# Editing a minibinder against a ferredoxin

The target was ferredoxin from Nocardioides zeae.

Target sequence: MANEQGSAVEVRVERGCISSGICVEIAPESFELVGVRARPRLPLADSPEARSALQEAVEACPVEAILVLPAAPDAP

Starting binder sequence: SDEEELAEILRGIDLREVRRIIRKIKRLLPEYGGYADRLYELARSLDLRGVEELMREVERRDPTSRDGRIMRLYIRFLARYVAVLRAQ

A model of the two together, with the target as the first chain:
Amino acid sequence: MANEQGSAVEVRVERGCISSGICVEIAPESFELVGVRARPRLPLADSPEARSALQEAVEACPVEAILVLPAAPDAP
Amino acid sequence: SDEEELAEILRGIDLREVRRIIRKIKRLLPEYGGYADRLYELARSLDLRGVEELMREVERRDPTSRDGRIMRLYIRFLARYVAVLRAQ
């Protein structure tokens, strides 16, 4: 799996991000609704457009439940 | 249930968090800034009917755009918040 600095990320949605649907509306390539919960789509879309939308969804979440983390095995 | 978990989360939200949500709306949807200010006042006063009317105003203004859909999702979130607080 490619593990390039600055491009490889992991997305987590904590239990607090339920029922808003906002992240799915903003970043449909990165999130799906399963019932009332958002979860990240895998594999993560990595186009510049998808990554920009992902960051917008992180900022838009009303309960701030989306985390974007480095995914590289050798990251600190 | 998911509904009970949502209600628990909503009961934990105070007005400082509501104000932060309003600031998110204004940053992400700047054309909706006036609606966002009204939404704050309606949420603060627990005016559920007012929140529902605001939803209808956004639907009339902007029934199909992405930004209109996002605004309506925020209004729905705060309508649920108001409904939960009114029920306790």
């Amino acid at each position: 799996m490619a593990n390039e600095q600055g491009s490889a990320v992991e997305v987590r949605v904590e239990r607090g991000c339920i029922s808003s649907g906002i992240c799915v509306e903003i970043a449909p390539e990165s999130f799906e609704l399963v019932g009332v919960r958002a979860r990240p789509r895998l594999p993560l879309a990595d186009s510049p457009e998808a990554r920009s939308a992902l960051q917008e969804a992180v900022e838009a979440c009303p309960v701030e439940a989306i985390l974007v983390l480095p995914a590289a095995p050798d990251a600190p | 249930s998911d509904e009970e978990e949502l209600a628990e989360i909503l009961r934990g939200i105070d007005l400082r968090e509501v104000r932060r949500i309003i600031r998110k709306i204004k940053r992400l949807l700047p054309e909706y800034g006036g609606y966002a200010d009204r939404l704050y006042e309606l949420a603060r006063s627990l005016d559920l009917r007012g929140v529902e009317e605001l939803m209808r105003e956004v639907e009339r203004r902007d029934p199909t755009s992405r930004d209109g859909r996002i605004m309506r999702l925020y209004i729905r979130f705060l309508a649920r918040y108001v409904a939960v607080l009114r029920a306790q």

All structures and binding changes described here were computed predictions, not measurements.

## Design 1: I21E

The I21E variant was set against its parent, the starting binder, and its predicted binding was inferior. Ile21, in binder helix 2, had rested against target Pro62, and glutamate did too. Binder Lys24 gained a hydrogen bond to the backbone of target Cys61 but lost its salt bridge to target Glu64. An added negative charge may have been unwelcome near this acidic loop. The edit was dropped.

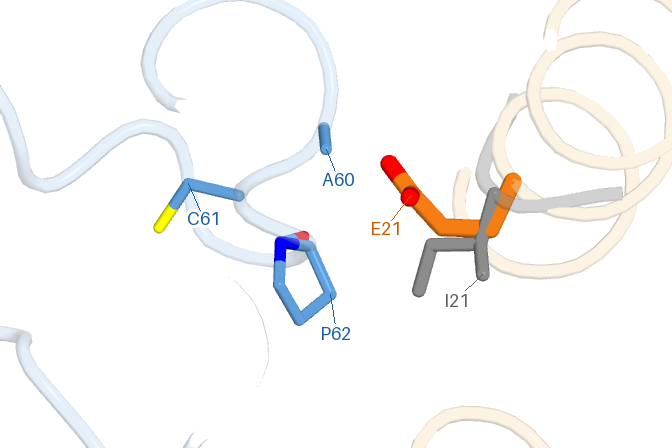
I21E, with the old side chain in gray, the new one in orange, and target Ala60, Cys61 and Pro62 in blue. In every panel, a dashed line is a polar contact in that particular model; the discussion ignores those that don't recur across predictions.

## Design 2: I21N

Against the target, the I21N variant was predicted to perform better than the parent. Asparagine preserved the contact with target Pro62 and added a hydrogen bond to its backbone, which an isoleucine side chain cannot make. Elsewhere, binder Lys24 bonded to the backbone of target Cys61, while binder Asp2 and Arg27 lost their salt bridges. A short, neutral amide probably suited the exposed backbone of this loop. The variant became the parent.

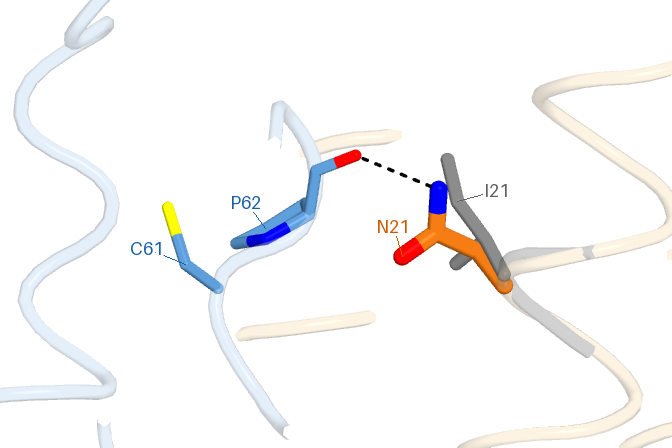
I21N beside target Cys61 and Pro62.

## Design 3: R80L

After R80L, the computed affinity for the target was lower. In the parent, Arg80 reached from binder helix 5 to form a hydrogen bond with the backbone of target Ile18. Leucine, which is shorter and has no donor in its side chain, made no lasting contact with the target. The missing bond was the likely cause, and Arg80 was retained.

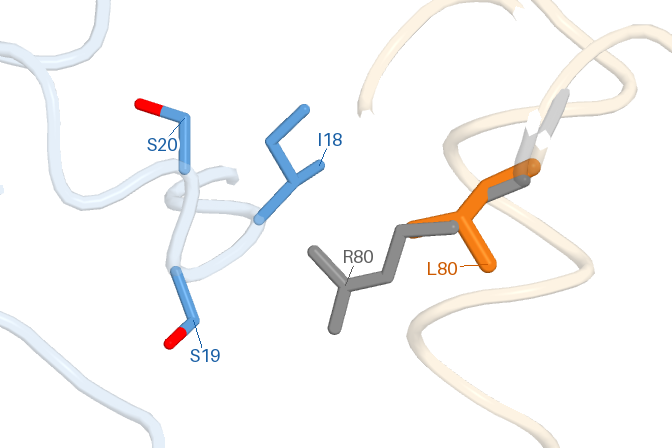
R80L with target Ile18, Ser19 and Ser20.

## Design 4: L6R

With L6R, the complex was expected to form as readily as the parent's. Leu6, in binder helix 1, lay against target Ile18 and Val36, and arginine met the same residues. The hydrocarbon stretch of an arginine can cover a nonpolar surface while its charged tip remains in water, which may explain the tolerance. The edit was not kept.

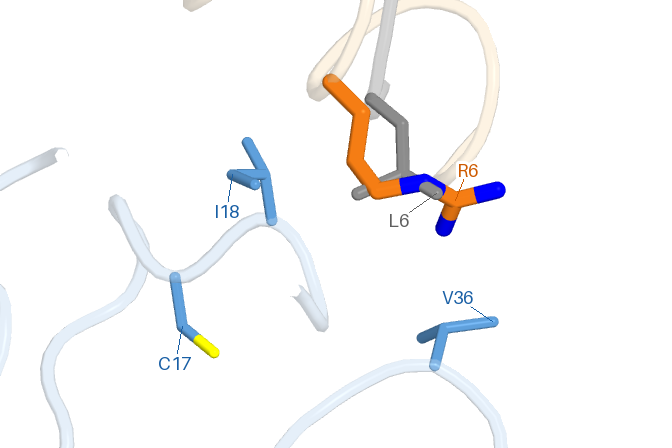
L6R near target Cys17, Ile18 and Val36.

## Design 5: L73A

When the L73A variant was compared with the parent, its modelled binding was far inferior. Leu73, in binder helix 5, covered target Gly21 and Ile22, whereas alanine reached only Ile22. Because glycine has no side chain, it leaves room that a bulky partner can fill, and alanine probably left that space empty. A new contact between binder Tyr74 and target Pro62 did not compensate, so Leu73 stayed.

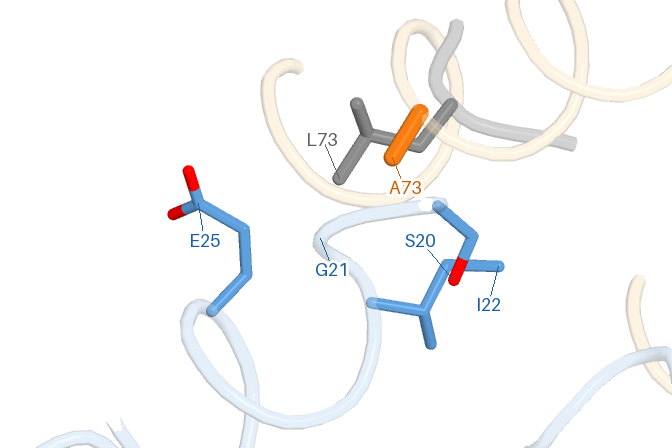
L73A with target Ser20, Gly21, Ile22 and Glu25.

## Design 6: R76N

The R76N variant outperformed the parent in predicted binding. Arg76, in binder helix 5, had donated a hydrogen bond to the backbone of target Ser20, yet asparagine had no persistent partner on the target. The contacts did not explain the gain, although they showed that this particular bond was dispensable. The edit was carried forward, making I21N/R76N the parent.

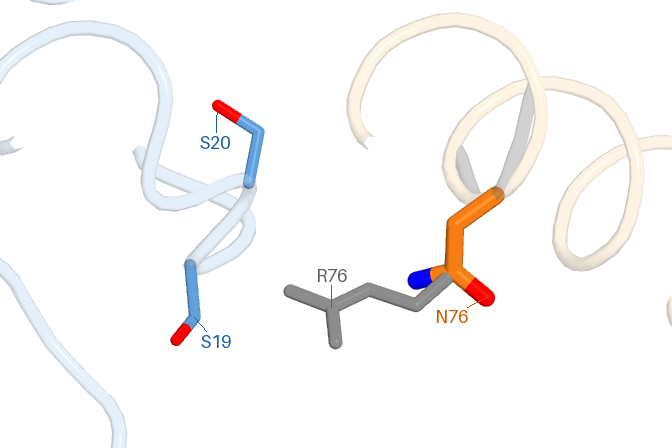
R76N beside target Ser19 and Ser20.

## Design 7: I9R

After I9R, the predicted affinity was about the same. Ile9, in binder helix 1, sat against target Gly16 and Ile18. Arginine kept those contacts and added hydrogen bonds to the backbone of target Arg15 and Cys17, but binder Glu5 lost its salt bridge to target Arg37. The gains and the loss may have cancelled, and the parent was unchanged.

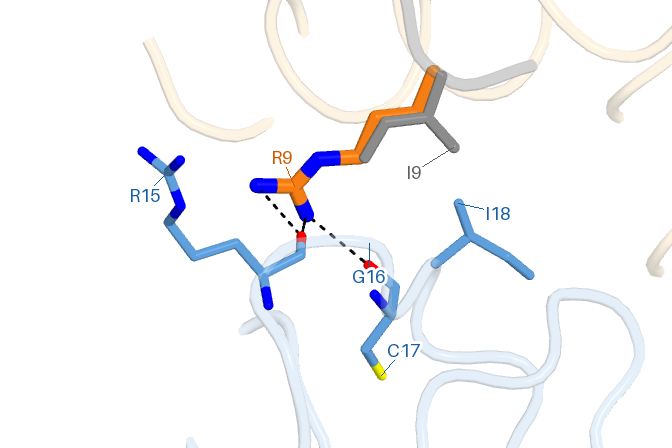
I9R with target Arg15, Gly16, Cys17 and Ile18.

## Design 8: R27H

A binder carrying R27H was predicted to form its complex as readily as the parent did. Arg27, in binder helix 2, had paired with target Glu59 in the starting binder but only grazed it in the current parent. Histidine made no consistent contact with the target. There was apparently little left to lose here, and the edit was set aside.

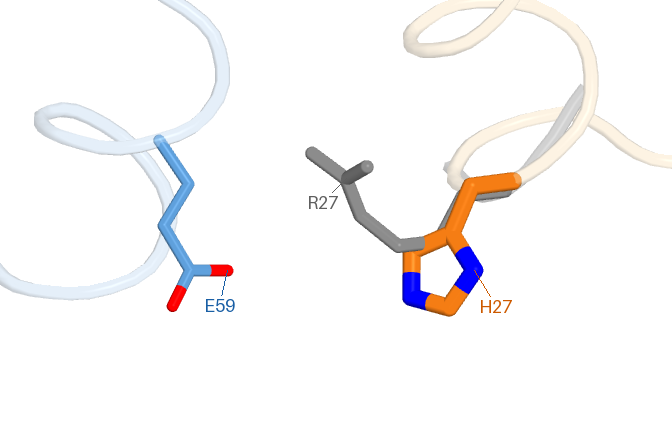
R27H near target Glu59.

## Design 9: F77W

Set against the parent, the F77W variant was essentially indistinguishable in computed binding. Phe77, in binder helix 5, spanned target Ile18 and Pro62, and tryptophan did likewise. Binder Arg80 also gained a hydrogen bond to the backbone of target Ser19, without evident benefit. Either aromatic side chain seemed sufficient to cover this nonpolar patch, and Phe77 was kept.

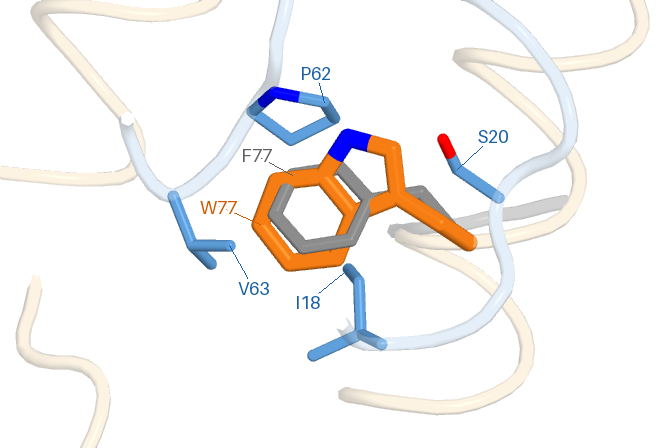
F77W with target Ile18, Ser20, Pro62 and Val63.

## Design 10: N21Q

Against the target, the N21Q variant was predicted to perform worse than the parent. Like asparagine at this helix 2 position, glutamine touched target Pro62 and bonded to its backbone, but the salt bridge from binder Lys24 to target Glu64 disappeared. Glutamate, which is as long as glutamine, had cost the same bridge. The extra methylene group may therefore have disturbed the neighboring pair, whatever the charge. Asn21 remained.

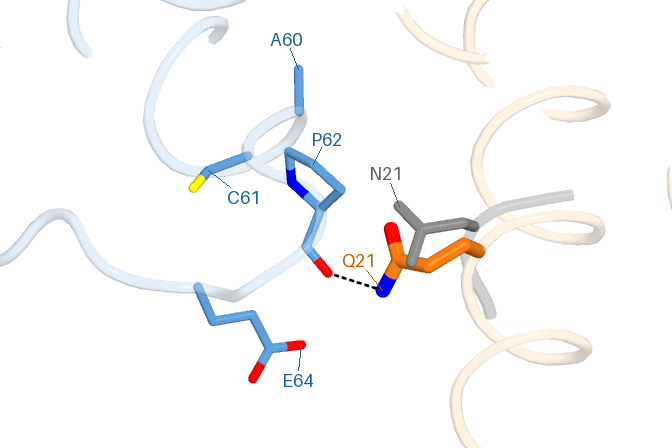
N21Q with target Ala60, Cys61, Pro62 and Glu64.

## Design 11: D2S

After D2S, the modelled affinity was essentially unchanged. Asp2, at the start of binder helix 1, only brushed target Val36, while serine settled against it. Residues at the end of a chain are often mobile, so a small contact there probably contributed little. The edit was not adopted.

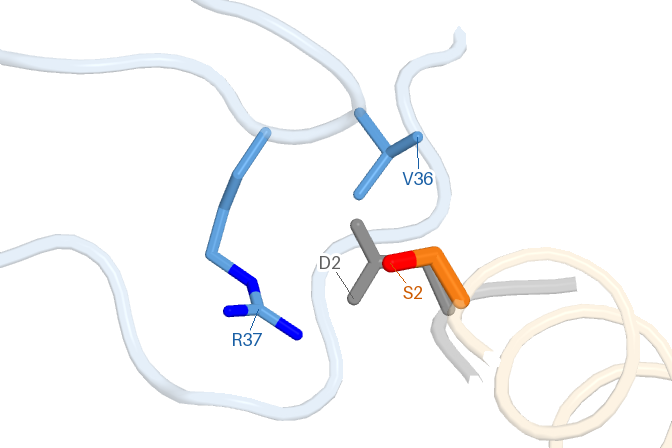
D2S near target Val36 and Arg37.

## Design 12: L73E

With L73E, the complex was expected to form far less readily. Binder Leu73 contacted target Gly21, Ile22 and Glu25 in this parent, and glutamate held on to Gly21 and Ile22 alone. A restored salt bridge from binder Asp2 to target Arg37 and a contact from binder Phe77 to target Val63 did not offset the change.

Placing a carboxylate on a nonpolar surface, close to another acid, was probably costly. Together with the alanine result, this suggested that the site needed both bulk and hydrophobicity. Leu73 was retained.

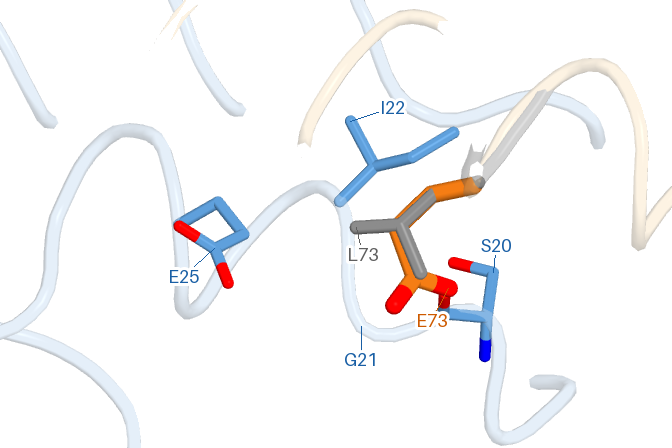
L73E with target Ser20, Gly21, Ile22 and Glu25.

## Design 13: R80L

The R80L edit was next made in the I21N/R76N parent, and predicted binding was far inferior. Leucine again forfeited the hydrogen bond to the backbone of target Ile18, and this time binder Leu10 also lost touch with that residue. The penalty was larger than before, perhaps because Arg76 was no longer present to hold the same target loop. The edit was rejected.

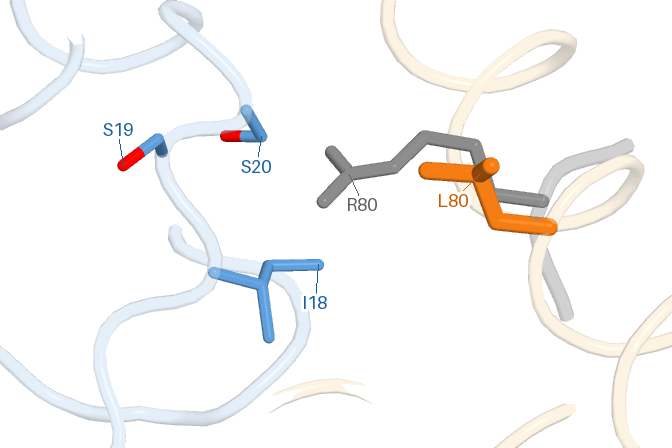
R80L beside target Ile18, Ser19 and Ser20.

## Design 14: R20H

The R20H variant performed on par with the parent in the predictions. Arg20, in binder helix 2, made only glancing contact with target Glu64, whereas histidine formed a hydrogen bond to it. A polar bond at the edge of an interface competes with water, which may be why it brought no clear gain. The parent stood.

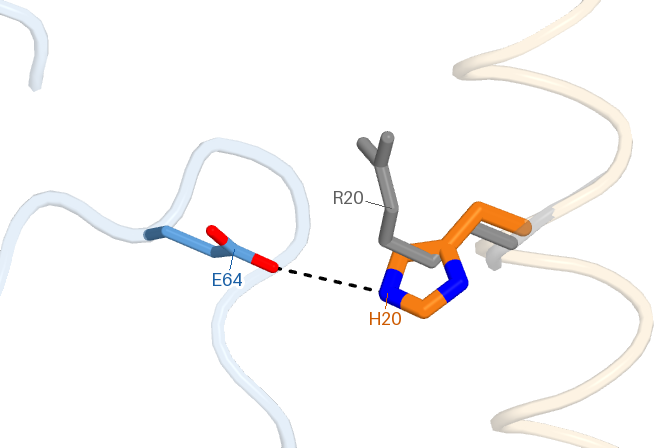
R20H near target Glu64.

## Design 15: I70L

After I70L, the computed affinity was about equal to the parent's. Ile70, in binder helix 5, leaned on target Glu25 and Ile26, and leucine extended that contact to target Ile22. The two side chains share their size and nonpolar character, and the difference in branching appeared to matter little. Ile70 was left in place.

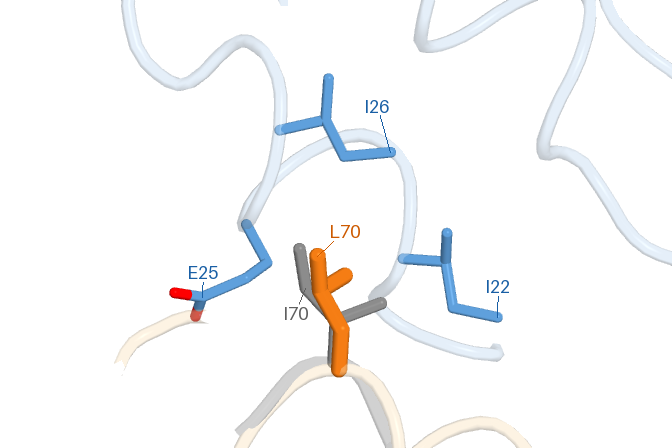
I70L with target Ile22, Glu25 and Ile26.

## Design 16: R80H

A binder carrying R80H was predicted to form its complex far less readily. Histidine at this helix 5 position did not engage the target, so the backbone bond to target Ile18 was lost, as was the contact of binder Leu10 with that residue. Histidine can donate a hydrogen bond, but it probably lacked the reach to do so here. Arg80 stayed.

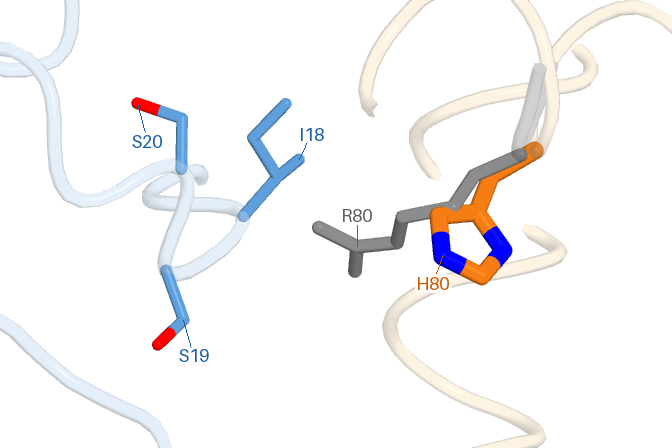
R80H with target Ile18, Ser19 and Ser20.

## Design 17: R80Y

The R80Y variant was set against the parent, and its modelled binding was far inferior. Despite its size and hydroxyl group, tyrosine neither reproduced the bond to the backbone of target Ile18 nor found another stable contact. Leucine, histidine and tyrosine thus pointed to one inference, that this loop favored the long, flexible, positively charged donor supplied by arginine. The edit was discarded.

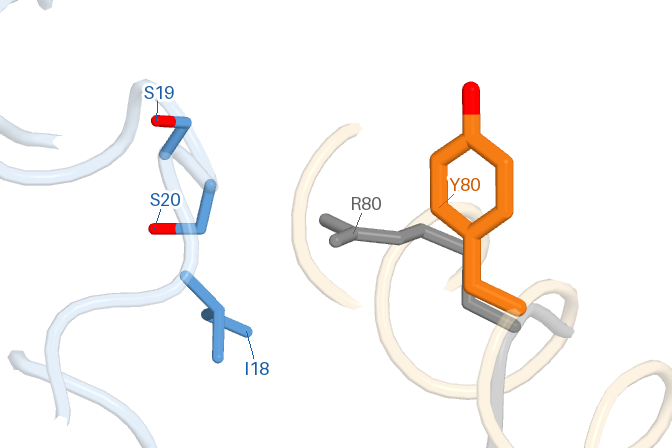
R80Y with target Ile18, Ser19 and Ser20.

## Design 18: R20Q

Against the target, the R20Q variant was expected to perform about as well as the parent. Glutamine gave up the faint contact between binder Arg20 and target Glu64. Since neither adding a bond with histidine nor removing the contact altered the outcome, position 20 seemed peripheral. Arg20 was kept.

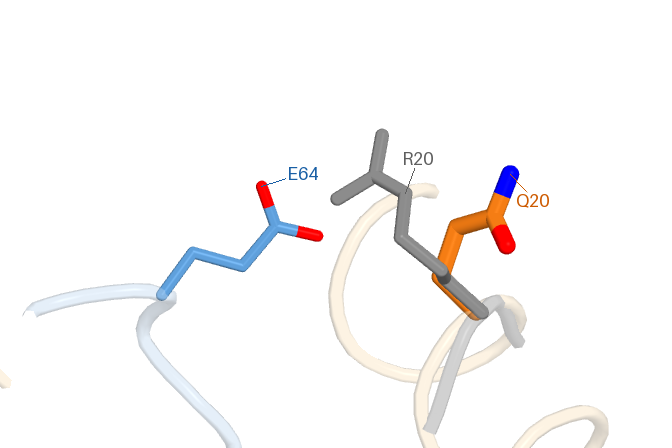
R20Q near target Glu64.

## Design 19: E5D

After E5D, the predicted affinity was about the same. Glu5, in binder helix 1, formed salt bridges with target Arg15 and Arg37, and the shorter aspartate sustained neither. The contacts alone did not explain why this cost so little, although exposed ion pairs are often weak and the negative charge was preserved. The edit was not carried forward.

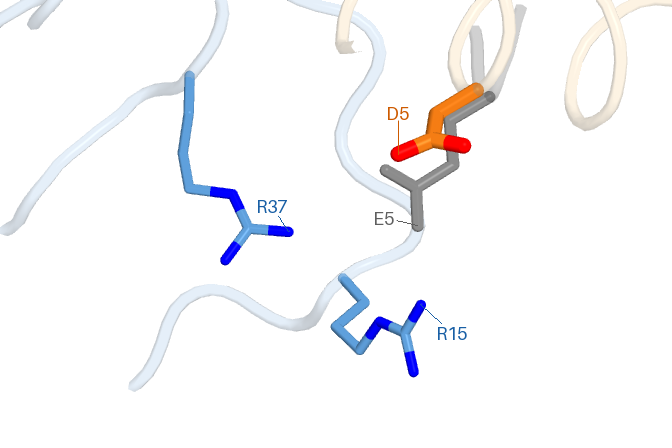
E5D with target Arg15 and Arg37.

## The I21N/R76N binder

The best design overall was I21N/R76N. Its predicted binding was far better than that of the starting binder, and its interface was modelled with confidence.

Final binder sequence: SDEEELAEILRGIDLREVRRNIRKIKRLLPEYGGYADRLYELARSLDLRGVEELMREVERRDPTSRDGRIMRLYINFLARYVAVLRAQ

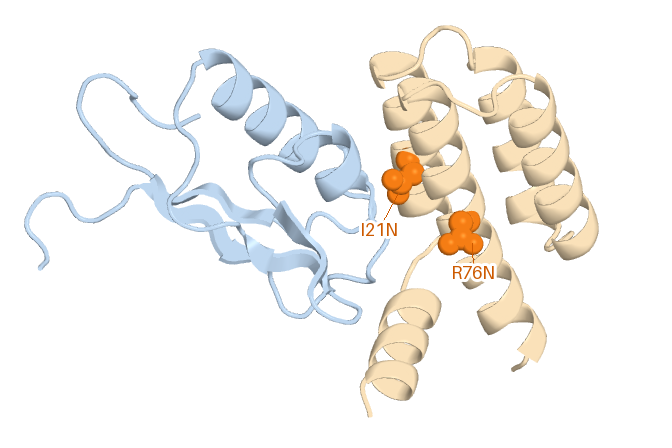
The whole final complex, with the target in pale blue, the binder in pale orange and the I21N/R76N side chains as orange spheres.

## What the target favored

The predictions favored a binder anchored by helix 5, with a bulky nonpolar leucine at position 73 over target Gly21, Ile22 and Glu25, and an arginine at position 80 reaching the backbone of target Ile18. In helix 2, they favored the short amide of Asn21, bonded to the backbone of target Pro62 and compatible with the bridge from binder Lys24 to target Glu64. Asparagine was also preferred to arginine at binder position 76, although it made no lasting contact.

The surrounding binder positions were more permissive. Position 70 accepted isoleucine or leucine, position 77 accepted phenylalanine or tryptophan, and the edits at positions 2, 5, 6, 9, 20 and 27 made little difference, even when they added hydrogen bonds. Binder Arg66, Arg69 and Tyr74 met target Glu56, Glu25 and Ala60, respectively, but their importance went untested.

The changes to avoid, according to the predictions, were shrinking binder Leu73 or making it acidic, exchanging Arg80 for a shorter or aromatic side chain, and placing the longer glutamine or glutamate at position 21.